Q: What is the target, and where does the binder sit on it?

A: The target is a molybdate transport system regulatory protein from Bacteroidota, or possibly one domain of it. The binder is a nanobody, modelled against a site made of helices and neighbouring loops. Every structure and every effect on binding here comes from computation, not experiment.

Q: These are the sequences, numbered sequentially along each chain, with no antibody numbering scheme.

Target: MAKAKDFKANGRIWIDGKEGAFLGYGRVELLEKIHELGSIRQAAQAMKMSYRQAWEFVKQMNEQTENPLVLMNVGGKGGGQTQLTEAGLRAIETFKSFNTAFQKFLDSYSKQLSF

Starting nanobody: EVQLVESGGGLVQPGGSLTLSCAASGSVSTIDAMAWYRQAPGKKRELVAGITSRGRTAYADSVKGRFTISRDNAKNSVYLQMNSLRAEDTAVYYCAVLNFSRGDTPHWGQGTLVTVSS

Predicted starting complex, target first:
Amino acid sequence: MAKAKDFKANGRIWIDGKEGAFLGYGRVELLEKIHELGSIRQAAQAMKMSYRQAWEFVKQMNEQTENPLVLMNVGGKGGGQTQLTEAGLRAIETFKSFNTAFQKFLDSYSKQLSF
Amino acid sequence: EVQLVESGGGLVQPGGSLTLSCAASGSVSTIDAMAWYRQAPGKKRELVAGITSRGRTAYADSVKGRFTISRDNAKNSVYLQMNSLRAEDTAVYYCAVLNFSRGDTPHWGQGTLVTVSS
Repeated sequence: MAKAKDFKANGRIWIDGKEGAFLGYGRVELLEKIHELGSIRQAAQAMKMSYRQAWEFVKQMNEQTENPLVLMNVGGKGGGQTQLTEAGLRAIETFKSFNTAFQKFLDSYSKQLSF
Repeated sequence: EVQLVESGGGLVQPGGSLTLSCAASGSVSTIDAMAWYRQAPGKKRELVAGITSRGRTAYADSVKGRFTISRDNAKNSVYLQMNSLRAEDTAVYYCAVLNFSRGDTPHWGQGTLVTVSS
């Protein structure tokens, strides 16, 4: 007979908007990489994702909210990189907070597992 | 190649208003976003307001309720209505245009100076 201590409930979360998937682990990682590297192209490369797929995700996210998550970069004269807006930074924070709460729920529920 | 022409900058008293205009011309096939950035002396350029092709807007917290961005898709133009201006709004304002399919580096205008001084 297996004990509850031998088992852990797992799950994944995502947030749908009115037009489909809005945020999930992959999209939030993309936002984080854009923030870190300052470029959709470099973020896509770091995630082994095509540039086209990355900018299509960005456009999809930008058009699903009242405030776009990614716009033009903050940079010097003549050059620049793509940057997260304040809404983009809040989206990362919101998803991470939600995921933290979800993982705590899974940990608590796992202690009650019985088979 | 894309050319950007900004206009509407100038000297204004605190509490006053200005409207900035930016028209994009040249080899413009699709514009995914247009935005206004500003740079005060000794500071990094910061986003002021942006607008997507479907009209979604973003504003810096410091300008919310005072500034309004709009666009005219037929003219490939973006406008920034600046009300209740403050000394801290003094900066060079830059128009930027982004077409993601051509790269994630925006095309920048040369800037227009806004000075808010009593």

Is binding to the target diminished in the Leu98Gly variant?

A: Yes, it is predicted to be diminished. Leu98, in the binder's CDR3 loop, rests against target Met72. Glycine has no side chain to offer, and the variant finds no reliable placement, plausibly for want of that hydrophobic contact. The starting nanobody remains the working design, the one each new mutation is made in and compared with.

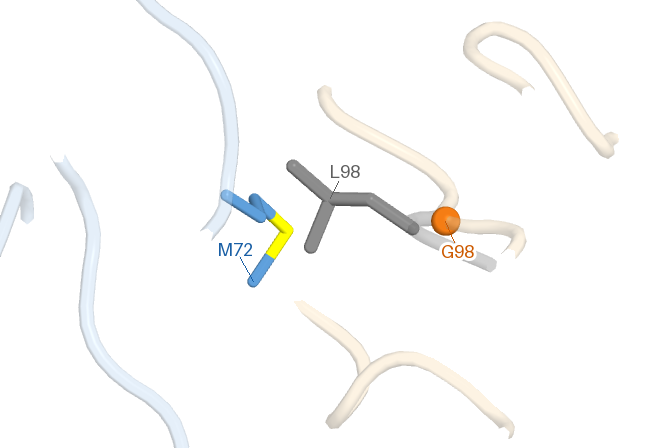
Leu98Gly beside target Met72, with the old side chain in gray, the new residue in orange and the target in blue. Here and below, any dashes link polar atoms that lie close in one sampled model; some don't hold up in repeat predictions, and the text doesn't count them.

Q: Does the Asn99Ile variant hold on to the target more tightly?

A: Seemingly yes: predicted binding improves, and Asn99Ile joins the working design. Neither residue at this CDR3 position touches the target steadily. Some packing is even lost, that of binder Asp32, Ser101 and Asp104 against target Lys59, Trp55 and Ser39, respectively. The contacts don't explain the gain.

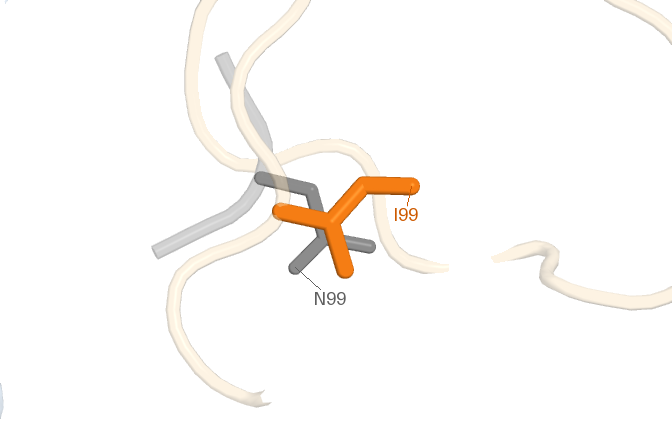
Asn99Ile, with no target residue close enough to draw.

Q: I'm thinking about Gly103Pro for the binder. Worth it?

A: Probably not; binding is predicted to fall sharply. The backbone of Gly103 in CDR3 hydrogen-bonds to target Tyr51, whereas the variant has no convincing bound arrangement. Glycine allows backbone shapes that proline forbids, and the loop may need one.

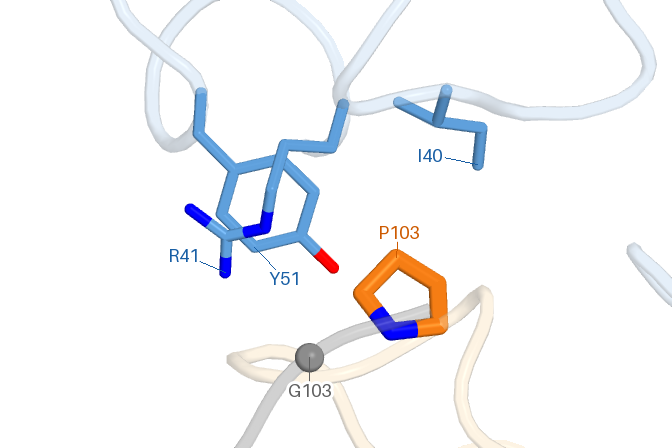
Gly103Pro laid onto the working design's pose, near target Ile40, Arg41 and Tyr51.

Q: Can I order Ser101Gly without worrying about losing binding?

A: No, a large drop is expected. Ser101 in CDR3 only grazes target Trp55, yet with glycine the complex becomes uncertain. So slight a contact hardly accounts for that; perhaps the loop grows too flexible.

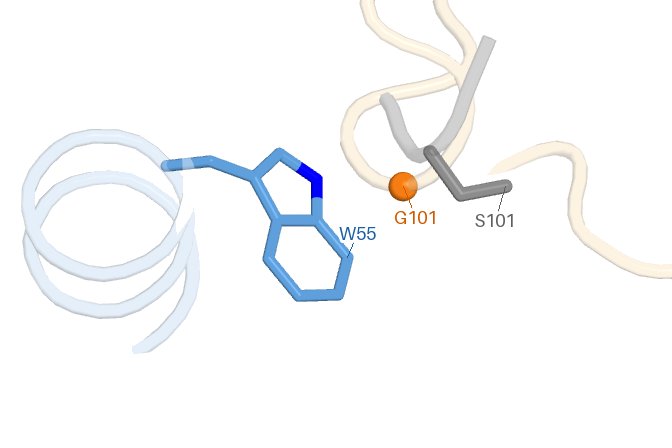
Ser101Gly beside target Trp55.

Q: Which direction does binding move with Phe100Asp?

A: Steeply downward, by prediction. Phe100 in CDR3 nestles among target Ile40, Trp55, Val58 and Lys59, while its backbone hydrogen-bonds to target Tyr51. With aspartate, no dependable complex emerges. A small charged group is probably a poor substitute for a ring on this largely nonpolar patch.

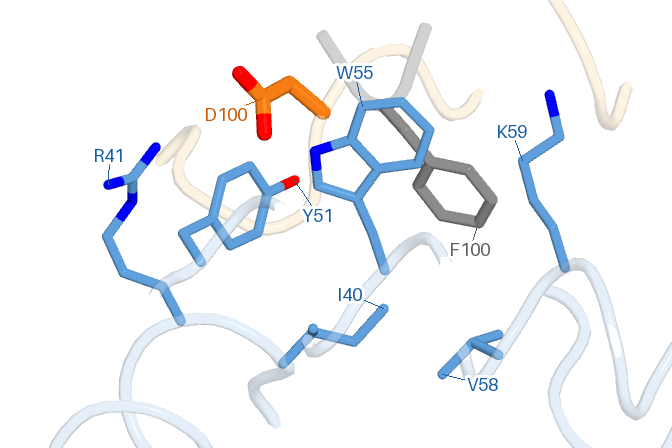
Phe100Asp overlaid on the working design's pose, among target Ile40, Tyr51, Trp55, Val58 and Lys59.

Q: Is binding diminished in the Gly50Pro variant?

A: Yes, computed binding is greatly diminished. Gly50, at the start of CDR2, just brushes target Leu71, and the variant cannot be placed with confidence. Proline may crowd this spot or distort the binder's strand.

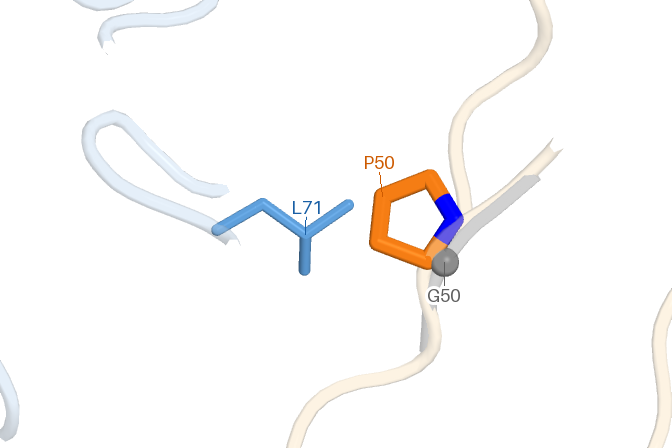
Gly50Pro laid onto the working design's pose, beside target Leu71.

Q: Does the Phe100Pro variant grip the target more tightly?

A: Seemingly not; its modelled grip loosens a great deal, and its position is uncertain. Proline is nonpolar, but it probably cannot span target Ile40, Trp55 and Val58 as phenylalanine does, and it also constrains the backbone that bonds to target Tyr51.

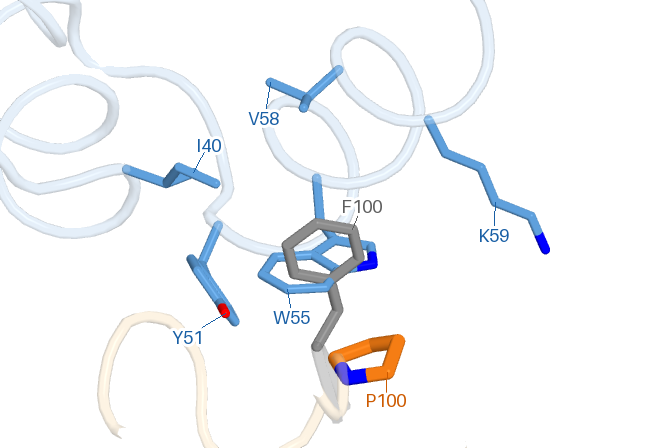
Phe100Pro with target Ile40, Tyr51, Trp55, Val58 and Lys59.

Q: What about Asp104Glu? Is that worth making?

A: Not for binding; essentially no change is expected. Asp104 in CDR3 hydrogen-bonds to target Ser39 and the backbone of Ile40 and Arg41, lies against Ile40, and bonds through its own backbone to target Tyr51. The longer glutamate keeps all this, adding a hydrogen bond to target Thr82 and packing with Ser39 and Gln81, while binder Gly103 loses its bond to Tyr51. The shared carboxylate appears to be what counts. The working design keeps aspartate.

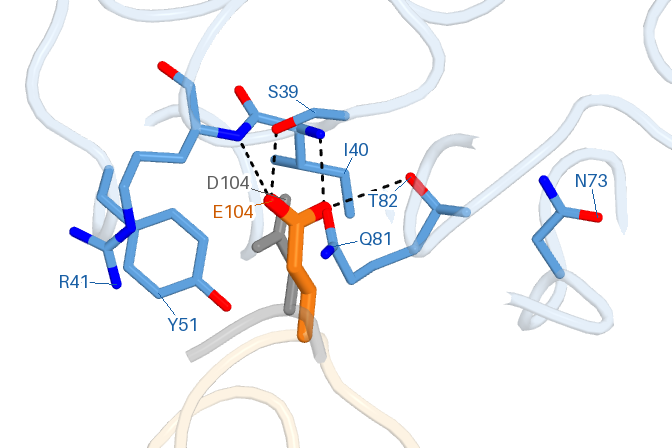
Asp104Glu among target Ser39, Ile40, Arg41, Tyr51, Gln81 and Thr82.

Q: Can I order Gly50Lys and count on keeping binding?

A: No, predicted binding drops heavily. Glycine's faint contact with target Leu71 gives way to an unresolved complex. There may be no room beside that hydrophobic residue for a long, charged side chain.

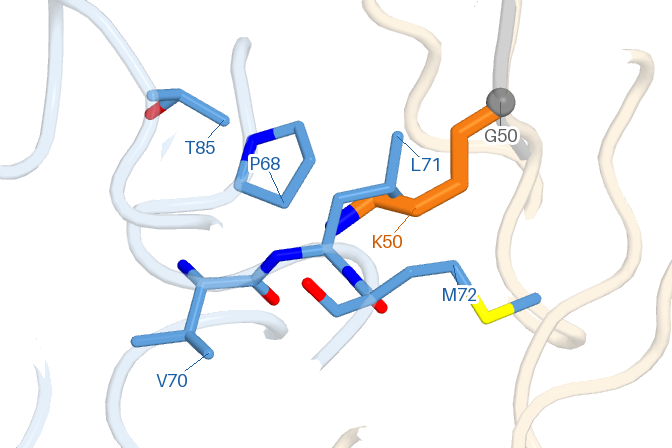
Gly50Lys overlaid on the working design's pose, near target Pro68, Val70, Leu71 and Met72.

Q: Which way does binding go with Val97His?

A: Far downward, in the prediction. Val97, at the base of CDR3, hardly reaches target Met72, so lost contact says little about why the variant has no settled placement. A larger, more polar ring might disturb the loop's footing.

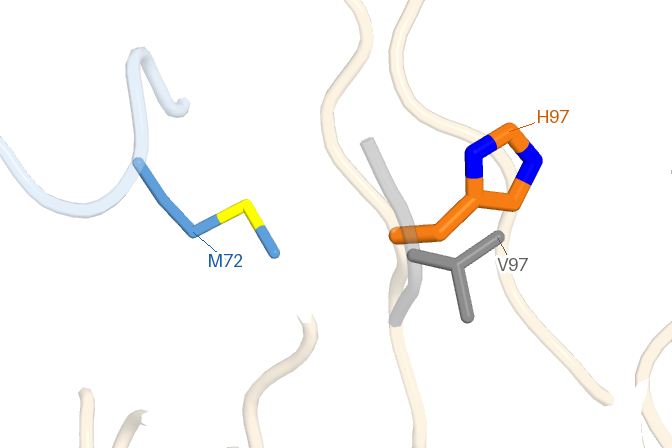
Val97His laid onto the working design's pose, beside target Met72.

Q: Does Gly50Asp diminish binding?

A: Yes, a severe loss is predicted, with no trustworthy fit replacing the light touch on target Leu71. Proline, lysine and aspartate all fare badly here, which suggests a problem of space more than of charge.

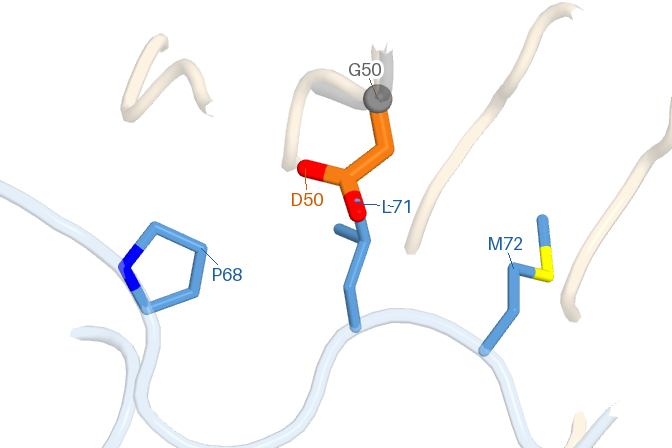
Gly50Asp overlaid on the working design's pose, near target Pro68, Leu71 and Met72.

Q: Does the Asp104Trp variant hold on more tightly?

A: Seemingly not; its computed hold is much weaker, and how it would sit is unclear. A bulky indole presumably cannot reproduce the carboxylate's hydrogen bonds to target Ser39 and the adjoining backbone.

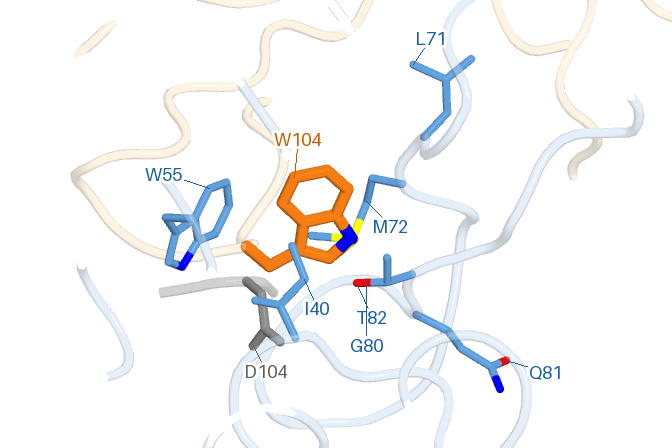
Asp104Trp with target residues including Ile40, Trp55, Met72 and Gln81.

Q: I'm considering Leu98Ser. Worth it?

A: Probably not; binding is predicted to fall. Leucine's packing against target Met72 has no clear replacement, since the variant's placement is doubtful. Like glycine, small polar serine probably offers methionine too little nonpolar surface.

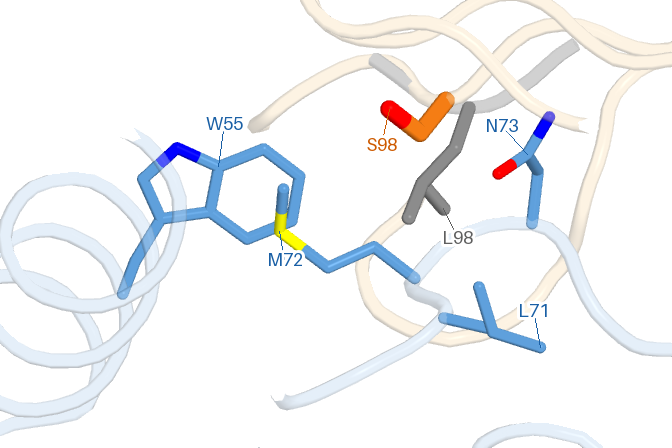
Leu98Ser near target Trp55, Leu71, Met72 and Asn73.

Q: Can I order Phe100Tyr without risking binding?

A: No, binding is expected to drop steeply. Tyrosine adds only a hydroxyl to the ring lying against target Ile40, Trp55 and Val58, yet no reliable complex results. The pocket may be too snug or too nonpolar for that group.

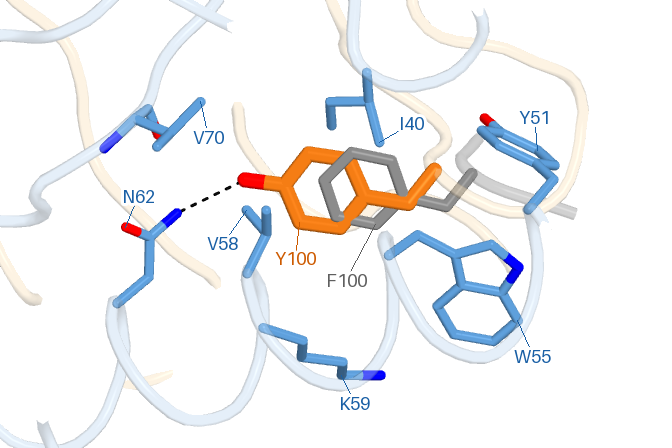
Phe100Tyr among target residues including Ile40, Trp55, Val58, Asn62 and Val70.

Q: Which direction does binding move with Ile51Leu?

A: Downward, as modelled. Neither side chain at this CDR2 position keeps in contact with the target, and binder Asp104 actually gains packing against target Ser39. The contacts leave this decline unexplained.

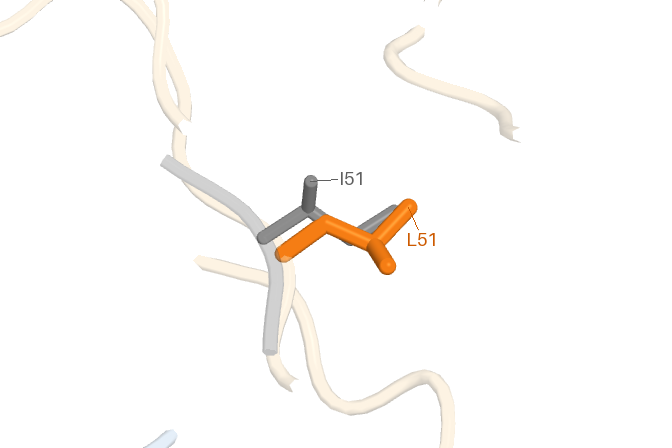
Ile51Leu, with no target residue near enough to show.

Q: Is binding diminished in the Asp104Asn variant?

A: Yes, greatly, according to the prediction, and the bound arrangement becomes uncertain. Asparagine is about aspartate's size but neutral. Since glutamate is tolerated, the likely need is a negative charge that accepts hydrogen bonds from target Ser39 and the backbone of Ile40 and Arg41. That backbone begins a helix, where carboxylates are often well accommodated.

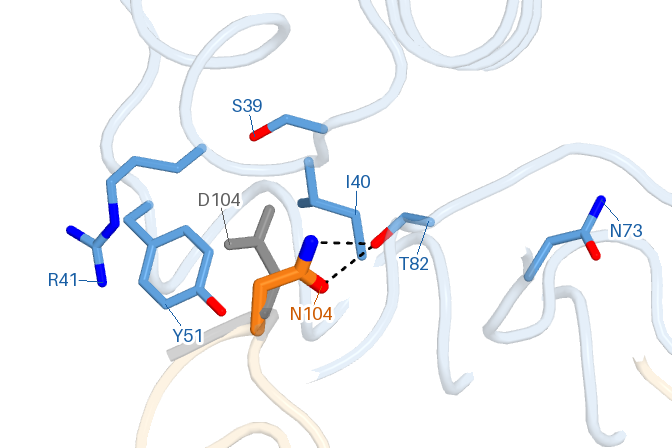
Asp104Asn beside target Ser39, Ile40, Arg41 and Tyr51.

Q: Does the Ala33Ile variant hold on to the target more tightly?

A: Seemingly yes, by a large predicted margin. Ala33 in CDR1 scarcely reaches target Leu71 and Met72, while isoleucine packs against both, probably filling a hydrophobic gap. Binder Arg54 also gains a backbone hydrogen bond to target Glu63. The working design now carries Ala33Ile along with Asn99Ile.

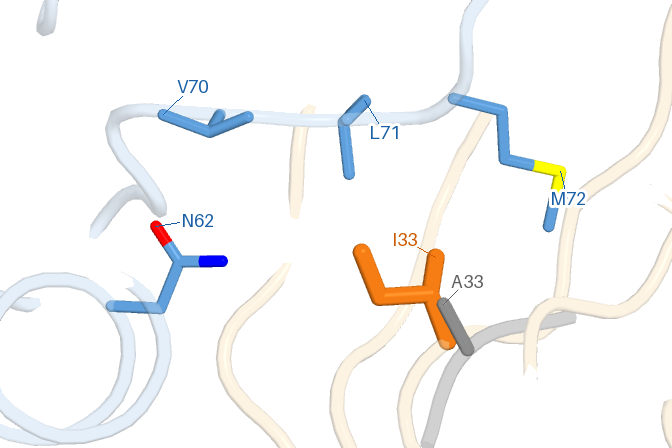
Ala33Ile with target Asn62, Val70, Leu71 and Met72.

Q: And Phe100Asp in this working design, is it worth it?

A: Probably not; binding is predicted to fall a long way. Where phenylalanine meets target Ile40, Trp55, Val58 and Lys59, aspartate merely skims Trp55, and the backbone bond to target Tyr51 is gone. Binder Asp32 picks up packing with Trp55, but neither that nor binder Ile33 appears to make up for the ring.

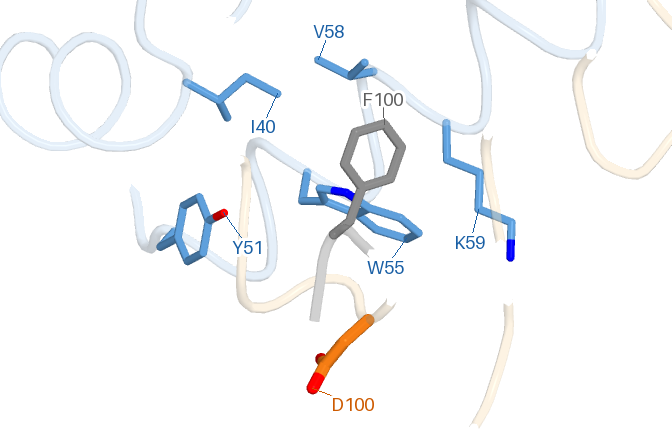
Phe100Asp near target Ile40, Tyr51, Trp55, Val58 and Lys59.

Q: Can I order Gly103Trp without worrying about binding?

A: No, a large loss is predicted. Tryptophan keeps the backbone bond to target Tyr51 and settles against target Ile40, Trp55 and Val58. Binder Phe100, however, leaves Ile40, Val58 and Lys59 and meets target Arg52. The new ring seems to displace a better-suited one. Taken with the proline result, this suggests the loop sits best with glycine here.

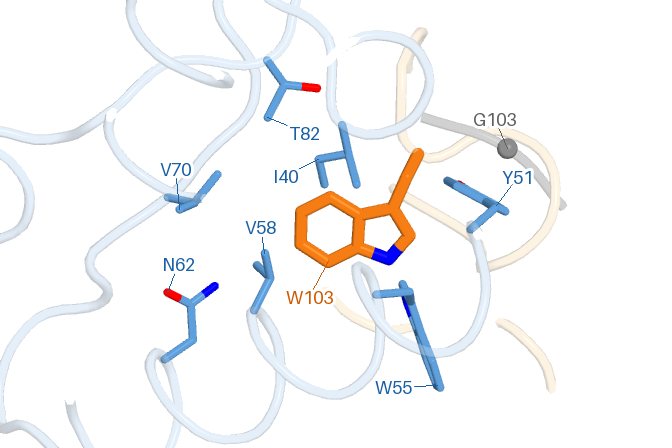
Gly103Trp among target residues including Ile40, Tyr51, Trp55 and Val58.

Q: Which design ranks highest overall?

A: The one with Ala33Ile and Asn99Ile. It is predicted to bind far better than the starting nanobody, though confidence in its modelled interface is only moderate.

Its sequence: EVQLVESGGGLVQPGGSLTLSCAASGSVSTIDIMAWYRQAPGKKRELVAGITSRGRTAYADSVKGRFTISRDNAKNSVYLQMNSLRAEDTAVYYCAVLIFSRGDTPHWGQGTLVTVSS

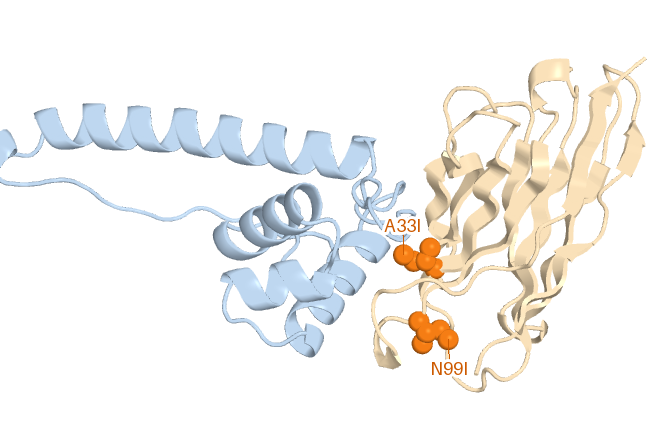
The whole final complex, with the target pale blue, the binder pale orange and the Ala33Ile and Asn99Ile side chains as orange spheres.

Q: So what does this target want from a binder?

A: The predictions favor two hydrophobic contacts and an acidic anchor. Binder Phe100 covers the patch around target Ile40, Trp55 and Val58, while aliphatic side chains at binder positions 33 and 98 cover the target's Leu71 and Met72 stretch. Aspartate or glutamate at binder position 104 meets target Ser39 and the helix backbone beside it.

Around these, the binder does best with glycine at 50 and 103, serine at 101, valine at 97 and isoleucine at 51 and 99, although most of these touch the target little or not at all. Binder Thr52, Ser53, Arg54 and Arg56 also hydrogen-bond to target Glu63, but no variant tests their importance.

The predictions argue against shrinking binder Leu98, removing the charge at 104, replacing either glycine, or trading Phe100 for aspartate, proline or even tyrosine. They also discourage added bulk that competes with Phe100 for its patch, and favor it where a small side chain falls just short of hydrophobic target surface, as at position 33.